# Nanobody mutations against thiamine biosynthesis protein S

The target is thiamine biosynthesis protein S from Bacillariophyta.

Target sequence: MKIKHNIMNKIQKFKSFWFNGEKYLSSNHKLSIYDLINYFNYNPSLLVVEYNKFIVVKKNWKKIVIKDNDKIEILTIVGGG

Starting nanobody, numbered sequentially along the chain: QVQLVESGGGLVQPGGSLRLSCAASRSITSFYSVGWYRQAPGKERESVASHLYDGTTNYADSVKGRFTISRDNAKNTVYLQMNSLKPEDTAVYYCTTEDLVTGLLSWGQGTQVTVSS

In silico complex, binder last:
């Protein structure tokens, strides 16, 4: 999806990122991994977060502010298969 | 997370009017903003109108004076009144919301507006 307001999206209003393979836009310049996990109501004790191909531990979730074009994946630890 | 369902699109002649509606799955008073974007074939999606929680409205220059955004909080519905329609208004129109806390933008599936003779 192209957005005609690319300059505004990049520098003034919205950042884009990928969460579990879907693209999202956010106007919150301080949106953290922690905020995202809470928004989607994940149980934090049962998951692994992969941020731009690196595993990130729970103590760092609040410290990582999502940047433009970041890729986040959530995997459940007990999914087994 | 919010589901947004647009309606009211269709085929209309130049100079005509349409009113688009957007039903939200939760209270629209919980959003920082509600609004409308549009995307014409082969073009980028663009902001058309927005209605902030404080009552502020914003419009793209190309639609000022012709389009009016409004909302009915009791019905969880956002409206776009489109008057004096032109062929260049032909597009898929998307209802949008911006979450108050996360700033996440949500979209509906869109409704087609076609302005043609």
């Amino acid at each position: 999806m192209k957005i005609k307001h690319n300059i505004m999206n990049k520098i003034q209003k919205f950042k884009s990122f990928w969460f579990n393979g879907e693209k999202y836009l956010s106007s919150n310049h301080k949106l953290s991994i922690y905020d995202l996990i809470n928004y989607f109501n994940y149980n934090p004790s049962l998951l692994v977060v992969e941020y731009n191909k690196f595993i990130v531990v729970k103590k760092n979730w609040k410290k990582i502010v999502i940047k433009d074009n970041d890729k986040i994946e959530i995997l459940t630890i007990v999914g087994g298969g | 997370q919010v589901q947004l369902v647009e309606s009211g699109g269709g085929l209309v002649q130049p100079g005509g009017s349409l009113r688009l509606s957007c039903a939200a799955s939760r209270s629209i008073t919980s959003f920082y903003s509600v609004g409308w974007y549009r995307q014409a074939p082969g073009k980028e999606r663009e902001s058309v109108a927005s209605h902030l929680y404080d009552g502020t409205t914003n419009y793209a220059d190309s639609v000022k004076g012709r389009f009016t955004i409004s909302r009915d909080n009791a019905k969880n519905t956002v409206y776009l009144q489109m008057n004096s329609l032109k062929p260049e208004d032909t597009a898929v129109y998307y209802c949008t919301t911006e979450d108050l806390v996360t700033g996440l933008l949500s979209w509906g599936q869109g409704t087609q507006v076609t302005v043609s003779s």

Every structure and outcome here is a computational prediction, not a laboratory measurement.

## Step 1: V101->L

Binder V101, in CDR3, hydrogen-bonds through its backbone to target N28. With V101->L in place, predicted binding falls sharply, and no reliable pose emerges. Leucine has the same backbone atoms, so the contact does not explain the loss; valine's β-branching may help shape the loop.

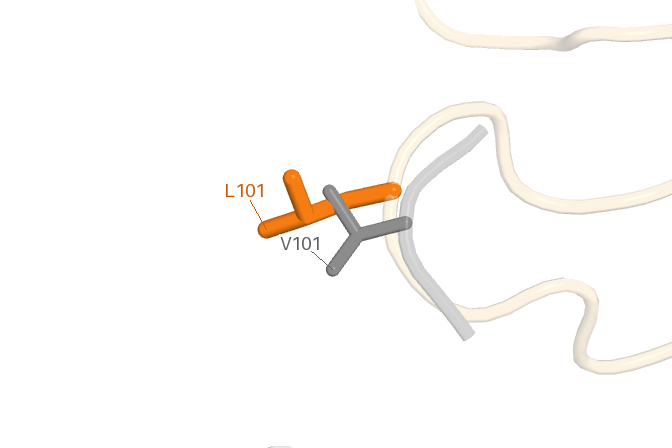
V101->L overlaid on the parent pose, with no target residue near enough to draw (old side chains are gray, new ones orange and target residues blue). Throughout, dashed lines are the polar contacts of just the one model drawn; the text follows the consensus of the predictions, so the two can differ.

## Step 2: E98->Y and G103->R

In CDR3, E98 hydrogen-bonds to target S27, and G103 pairs with that residue backbone to backbone. With both mutations, the modelled complex seems far more loosely bound, and its arrangement is uncertain. Two bulky side chains may crowd this target loop, though their effects cannot be separated.

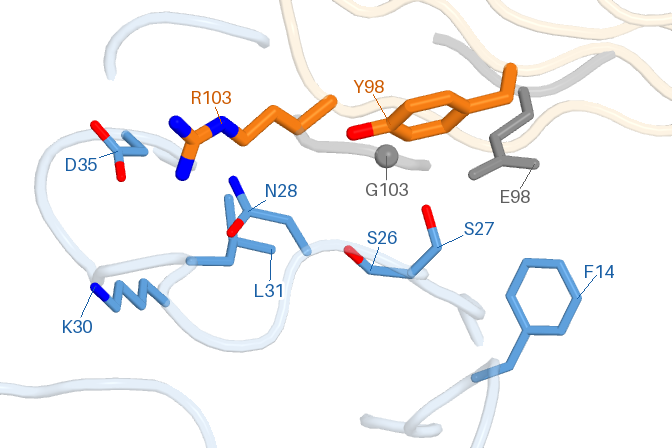
E98->Y and G103->R overlaid on the parent pose, near target F14, S27 and N28.

## Step 3: T102->H and L104->R

CDR3 residue T102 makes a backbone hydrogen bond to target S26 and rests against L31 and Y39, while binder L104 packs against target F17, Y24 and Y39. Carrying both mutations, the binder is predicted to attach much less firmly and finds no clear position. A larger ring and a positive charge may each fit this mostly hydrophobic surface poorly.

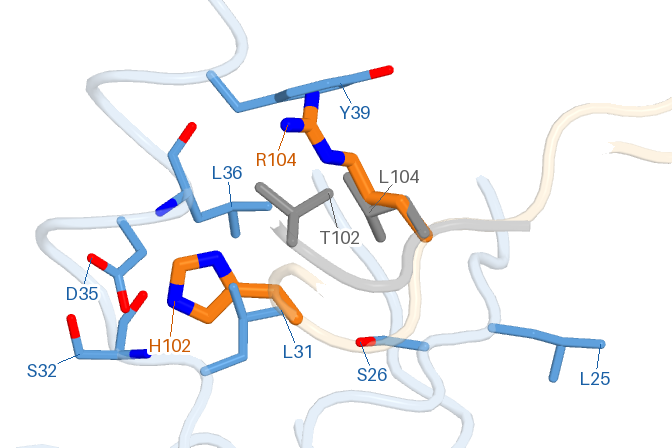
T102->H and L104->R overlaid on the parent pose, near target L31, L36 and Y39.

## Step 4: G103->S and L105->I

G103 pairs with the backbone of target S27. L105, also in CDR3, pairs with the backbone of target strand residue L25 and packs against it. Outcome for this pair: binder predicted far looser than the parent sequence, with no dependable pose. Either small change might disturb the backbone pairing.

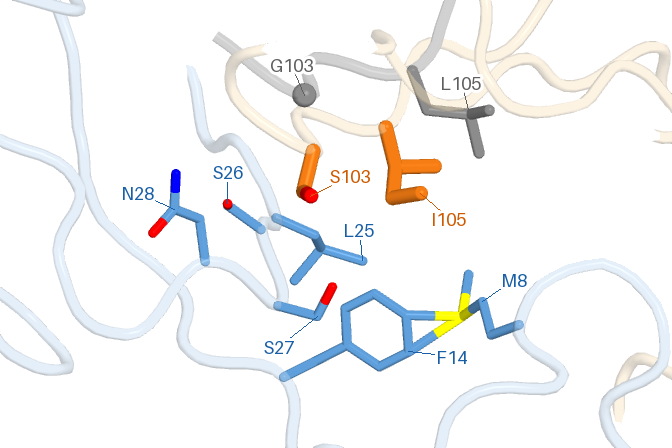
G103->S and L105->I beside target F14, L25 and S27.

## Step 5: T102->W

T102 bonds to target S26 and sits against L31 and Y39. With T102->W in place, predicted binding drops steeply, and the binder cannot be placed reliably. The indole is probably too large for the space beside the target helix.

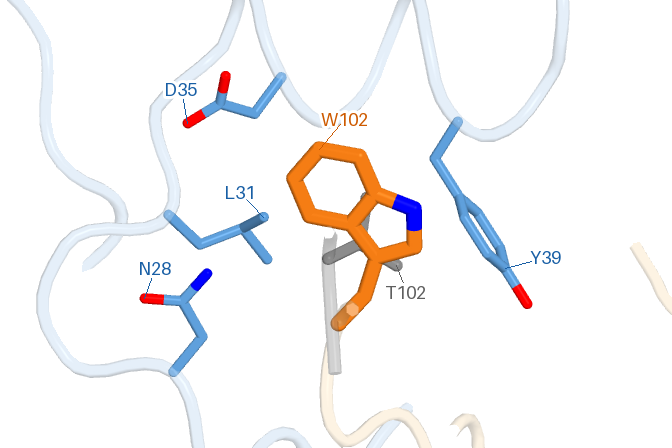
T102->W beside target L31, D35 and Y39.

## Step 6: G103->Y and L104->S

G103 bonds to the target S27 backbone, and L104 contacts the aromatic target residues F17, Y24 and Y39. With these mutations, the predicted complex seems much more loosely bound and has no settled geometry. Serine likely gives up leucine's hydrophobic packing, but the tyrosine may also contribute.

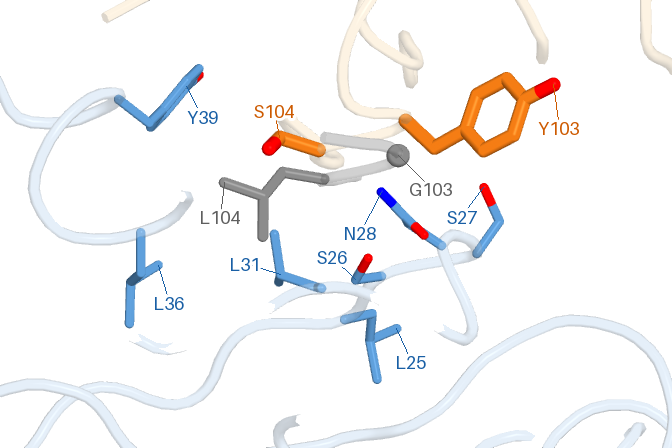
G103->Y and L104->S overlaid on the parent pose, near target S27, N28 and Y39.

## Step 7: L105->V

L105 meets target L25 through both packing and backbone pairing. Carrying L105->V, the binder is expected to attach less firmly. V105 keeps both interactions and also touches target F14 as the pose shifts. The shorter, β-branched side chain may fit less well despite the added contact. The starting sequence remains the parent.

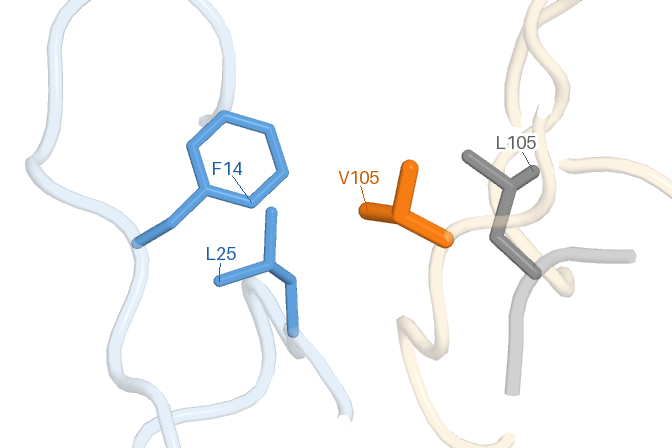
L105->V beside target F14 and L25.

## Step 8: G103->Q

G103 touches the target only through its backbone bond with S27. Outcome for G103->Q: binder predicted tighter than the parent sequence. The pose shifts, and Q103 keeps that bond, adds another hydrogen bond to S27 and packs against target S27 and N28. Its flexible, amide-tipped side chain appears to suit this polar loop. The mutation is carried forward.

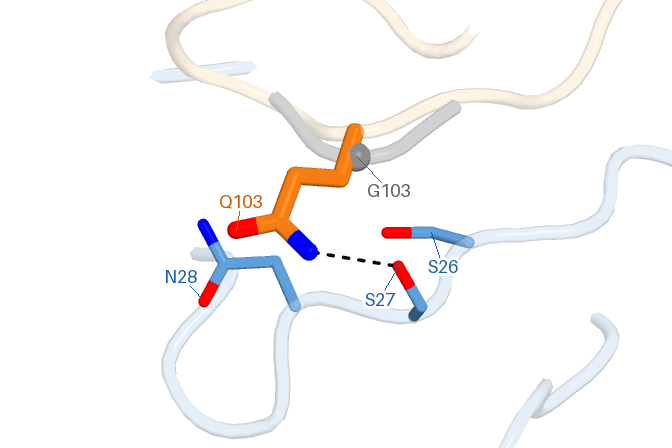
G103->Q beside target S26, S27 and N28.

## Step 9: Q103->T

Q103 hydrogen-bonds to target S27 and lies along S27 and N28. With Q103->T in place, predicted binding falls sharply, leaving no trustworthy pose. Lost reach cannot be the whole reason, since glycine is tolerated. Branching next to the backbone may hinder pairing with S27.

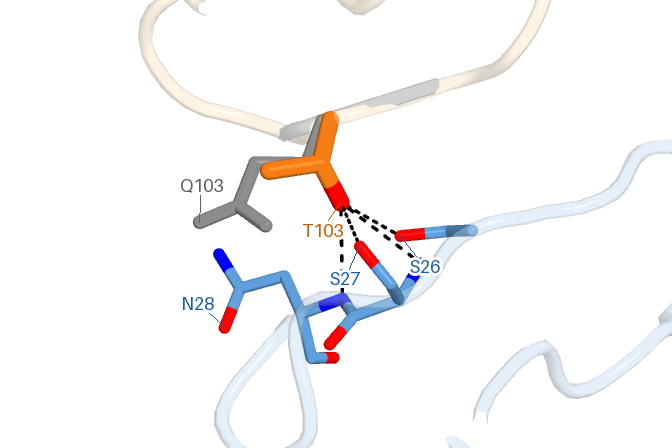
Q103->T beside target S26, S27 and N28.

## Step 10: R26->Q and L104->R

Binder R26, in CDR1, has no consistent target contact, whereas L104 packs against target F17, Y24 and Y39. With both mutations, the modelled complex seems far more loosely bound, and the binder's placement is unresolved. A charge in the aromatic patch is the likelier cause, although L104->R is not tested alone.

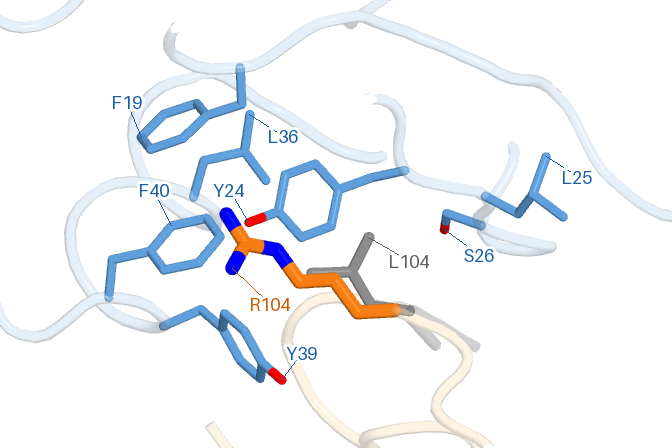
L104->R overlaid on the parent pose, near target Y24, L36, Y39 and F40.

## Step 11: E98->D

In the current parent, E98 forms a salt bridge with target K13, packs against F14 and hydrogen-bonds to S27. Carrying E98->D, the binder is predicted to attach much less firmly, without a reliable pose. Aspartate keeps the charge but is one methylene shorter, which suggests that reach matters.

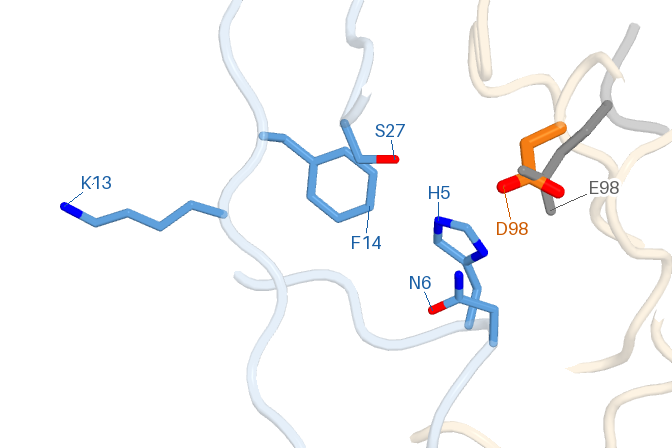
E98->D beside target K13, F14 and S27.

## Step 12: I28->L and Y53->S

Neither binder I28 in CDR1 nor binder Y53 in CDR2 contacts the target consistently. Outcome for this pair: binder predicted tighter than the parent sequence. L28 and S53 make no lasting contact either, so the contacts do not explain the gain, and neither mutation can be credited alone. Both join Q103 in the parent.

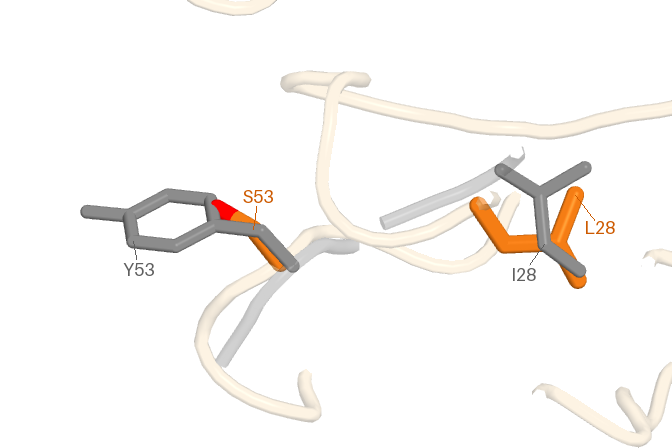
I28->L and Y53->S, with no target residue near enough to draw.

## Step 13: E98->L and L105->T

E98 now packs against target F14 and bonds to S27. L105 packs against target F14 and L25 and pairs with the L25 backbone. With both mutations in place, predicted binding drops steeply, and no clear pose forms. Leucine lacks the carboxylate and threonine is smaller and more polar, so either could be responsible.

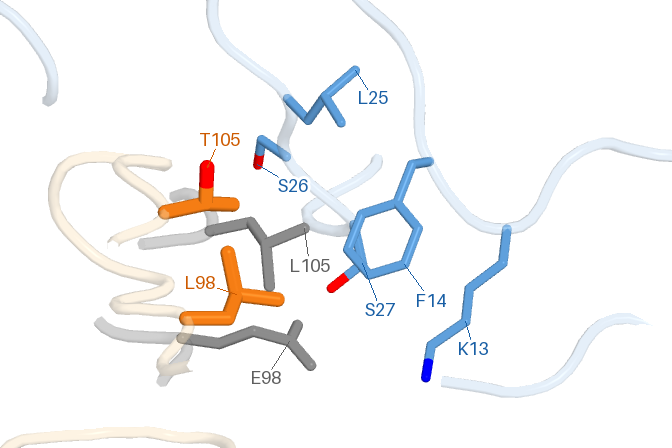
E98->L and L105->T overlaid on the parent pose, near target F14, L25 and S27.

## Step 14: L105->D

L105 lies against target F14 and L25. With L105->D, the predicted complex seems much more loosely bound, and its geometry is uncertain. Burying a carboxylate against these nonpolar residues is probably costly, consistent with the milder loss for valine.

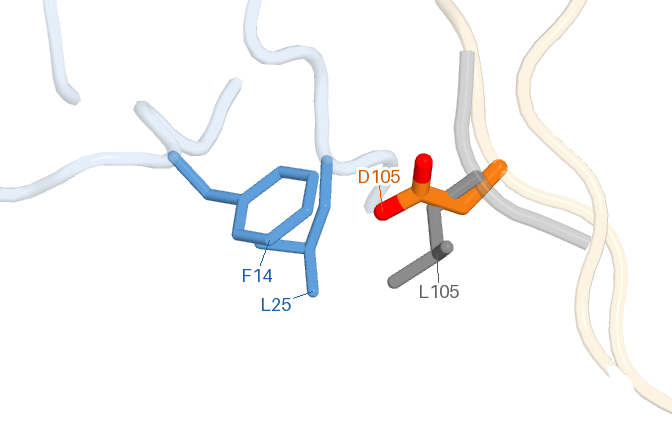
L105->D overlaid on the parent pose, near target F14 and L25.

## Step 15: E98->R

E98 contacts target F14 and S27. Carrying E98->R, the binder is expected to attach far less firmly and cannot be positioned reliably. Arginine brings a positive charge near target K13. Taken with aspartate, this suggests a need for both glutamate's length and its acidic tip.

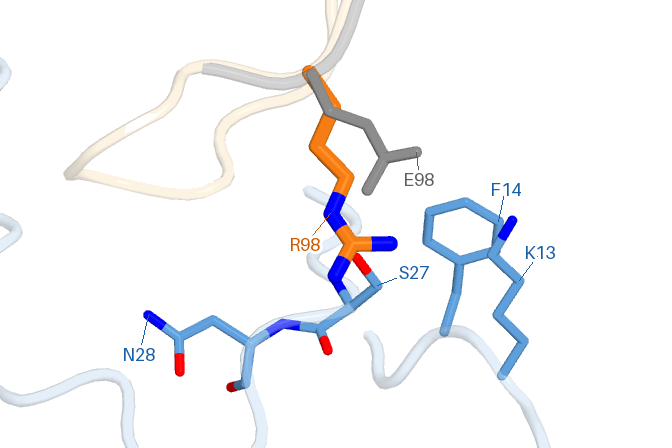
E98->R overlaid on the parent pose, near target K13, F14 and S27.

## Step 16: D99->M and V101->F

CDR3 residue D99 rests against target Y39, and the V101 backbone bonds to target N28. Outcome for this pair: binder predicted far looser than the parent sequence, with no settled pose. Larger side chains may reshape the loop. Replacing V101 is already costly in step 1, so the role of D99 stays open.

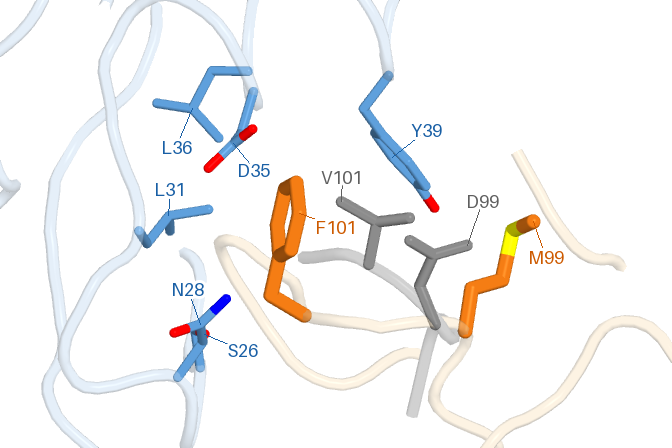
D99->M and V101->F overlaid on the parent pose, near target N28, L31 and Y39.

## Step 17: T102->N

T102 bonds to target S26 and now packs against L31, D35 and Y39. With T102->N in place, predicted binding falls sharply, and the pose is unresolved. Asparagine is far smaller than tryptophan, so bulk alone seems an incomplete explanation. Threonine's compact, branched shape may be what fits.

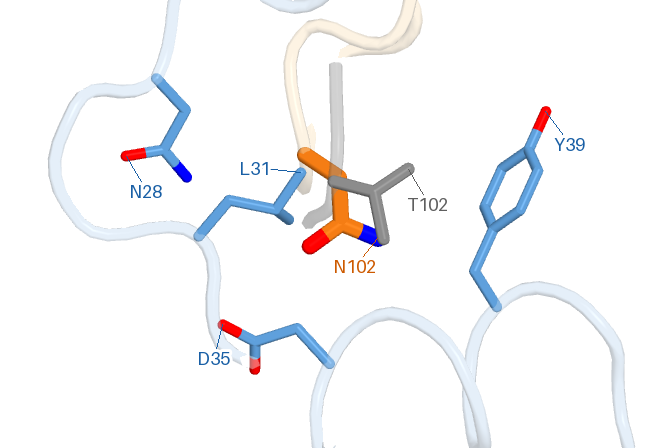
T102->N beside target L31, D35 and Y39.

## Step 18: R26->M

Binder R26 only grazes target Y39. With R26->M, the modelled complex seems about as tightly bound. M26 makes no consistent contact, suggesting that this position contributes little. The parent keeps R26.

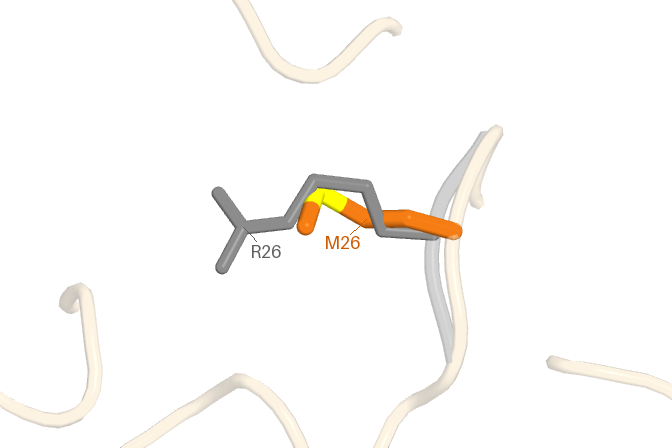
R26->M with the parent binder overlaid on the new pose and no target residue near enough to draw.

## Final design

The best design carries I28->L, Y53->S and G103->Q. It is predicted to bind far more tightly than the starting nanobody, with a confidently modelled interface.

Final sequence: QVQLVESGGGLVQPGGSLRLSCAASRSLTSFYSVGWYRQAPGKERESVASHLSDGTTNYADSVKGRFTISRDNAKNTVYLQMNSLKPEDTAVYYCTTEDLVTQLLSWGQGTQVTVSS

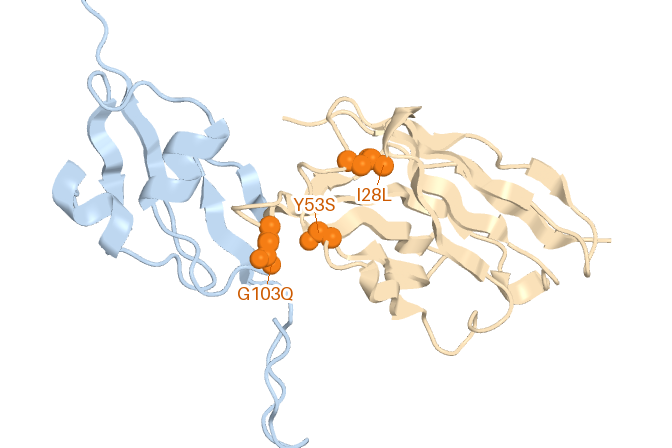
The whole final complex, with the target pale blue, the binder pale orange and the mutated side chains as orange spheres.

## What this target wants from a binder

The predictions favor a CDR3 whose backbone hydrogen-bonds along target L25 to N28, with closely fitted side chains. Binder position 98 prefers glutamate, reaching target F14 and S27, and position 103 prefers glutamine against target S27 and N28. Compact, β-branched residues suit binder positions 101 and 102, with T102 against target L31, D35 and Y39.

Leucine is favored at binder position 105, against target F14 and L25. It also appears suited to position 104, against target F17, Y24 and Y39, although that position is only changed in pairs. Binder D99 and framework Q1 add contacts at target Y39, with Q1 also touching F40, but neither is tested alone. Away from the interface, binder L28 and S53 are favored together for reasons that remain unclear.

The predictions argue against charged or small polar residues at the two CDR3 leucines, bulk at 101 or 102, threonine at 103, and shortening or reversing the charge of E98. Even conservative CDR3 mutations can bring a large predicted loss.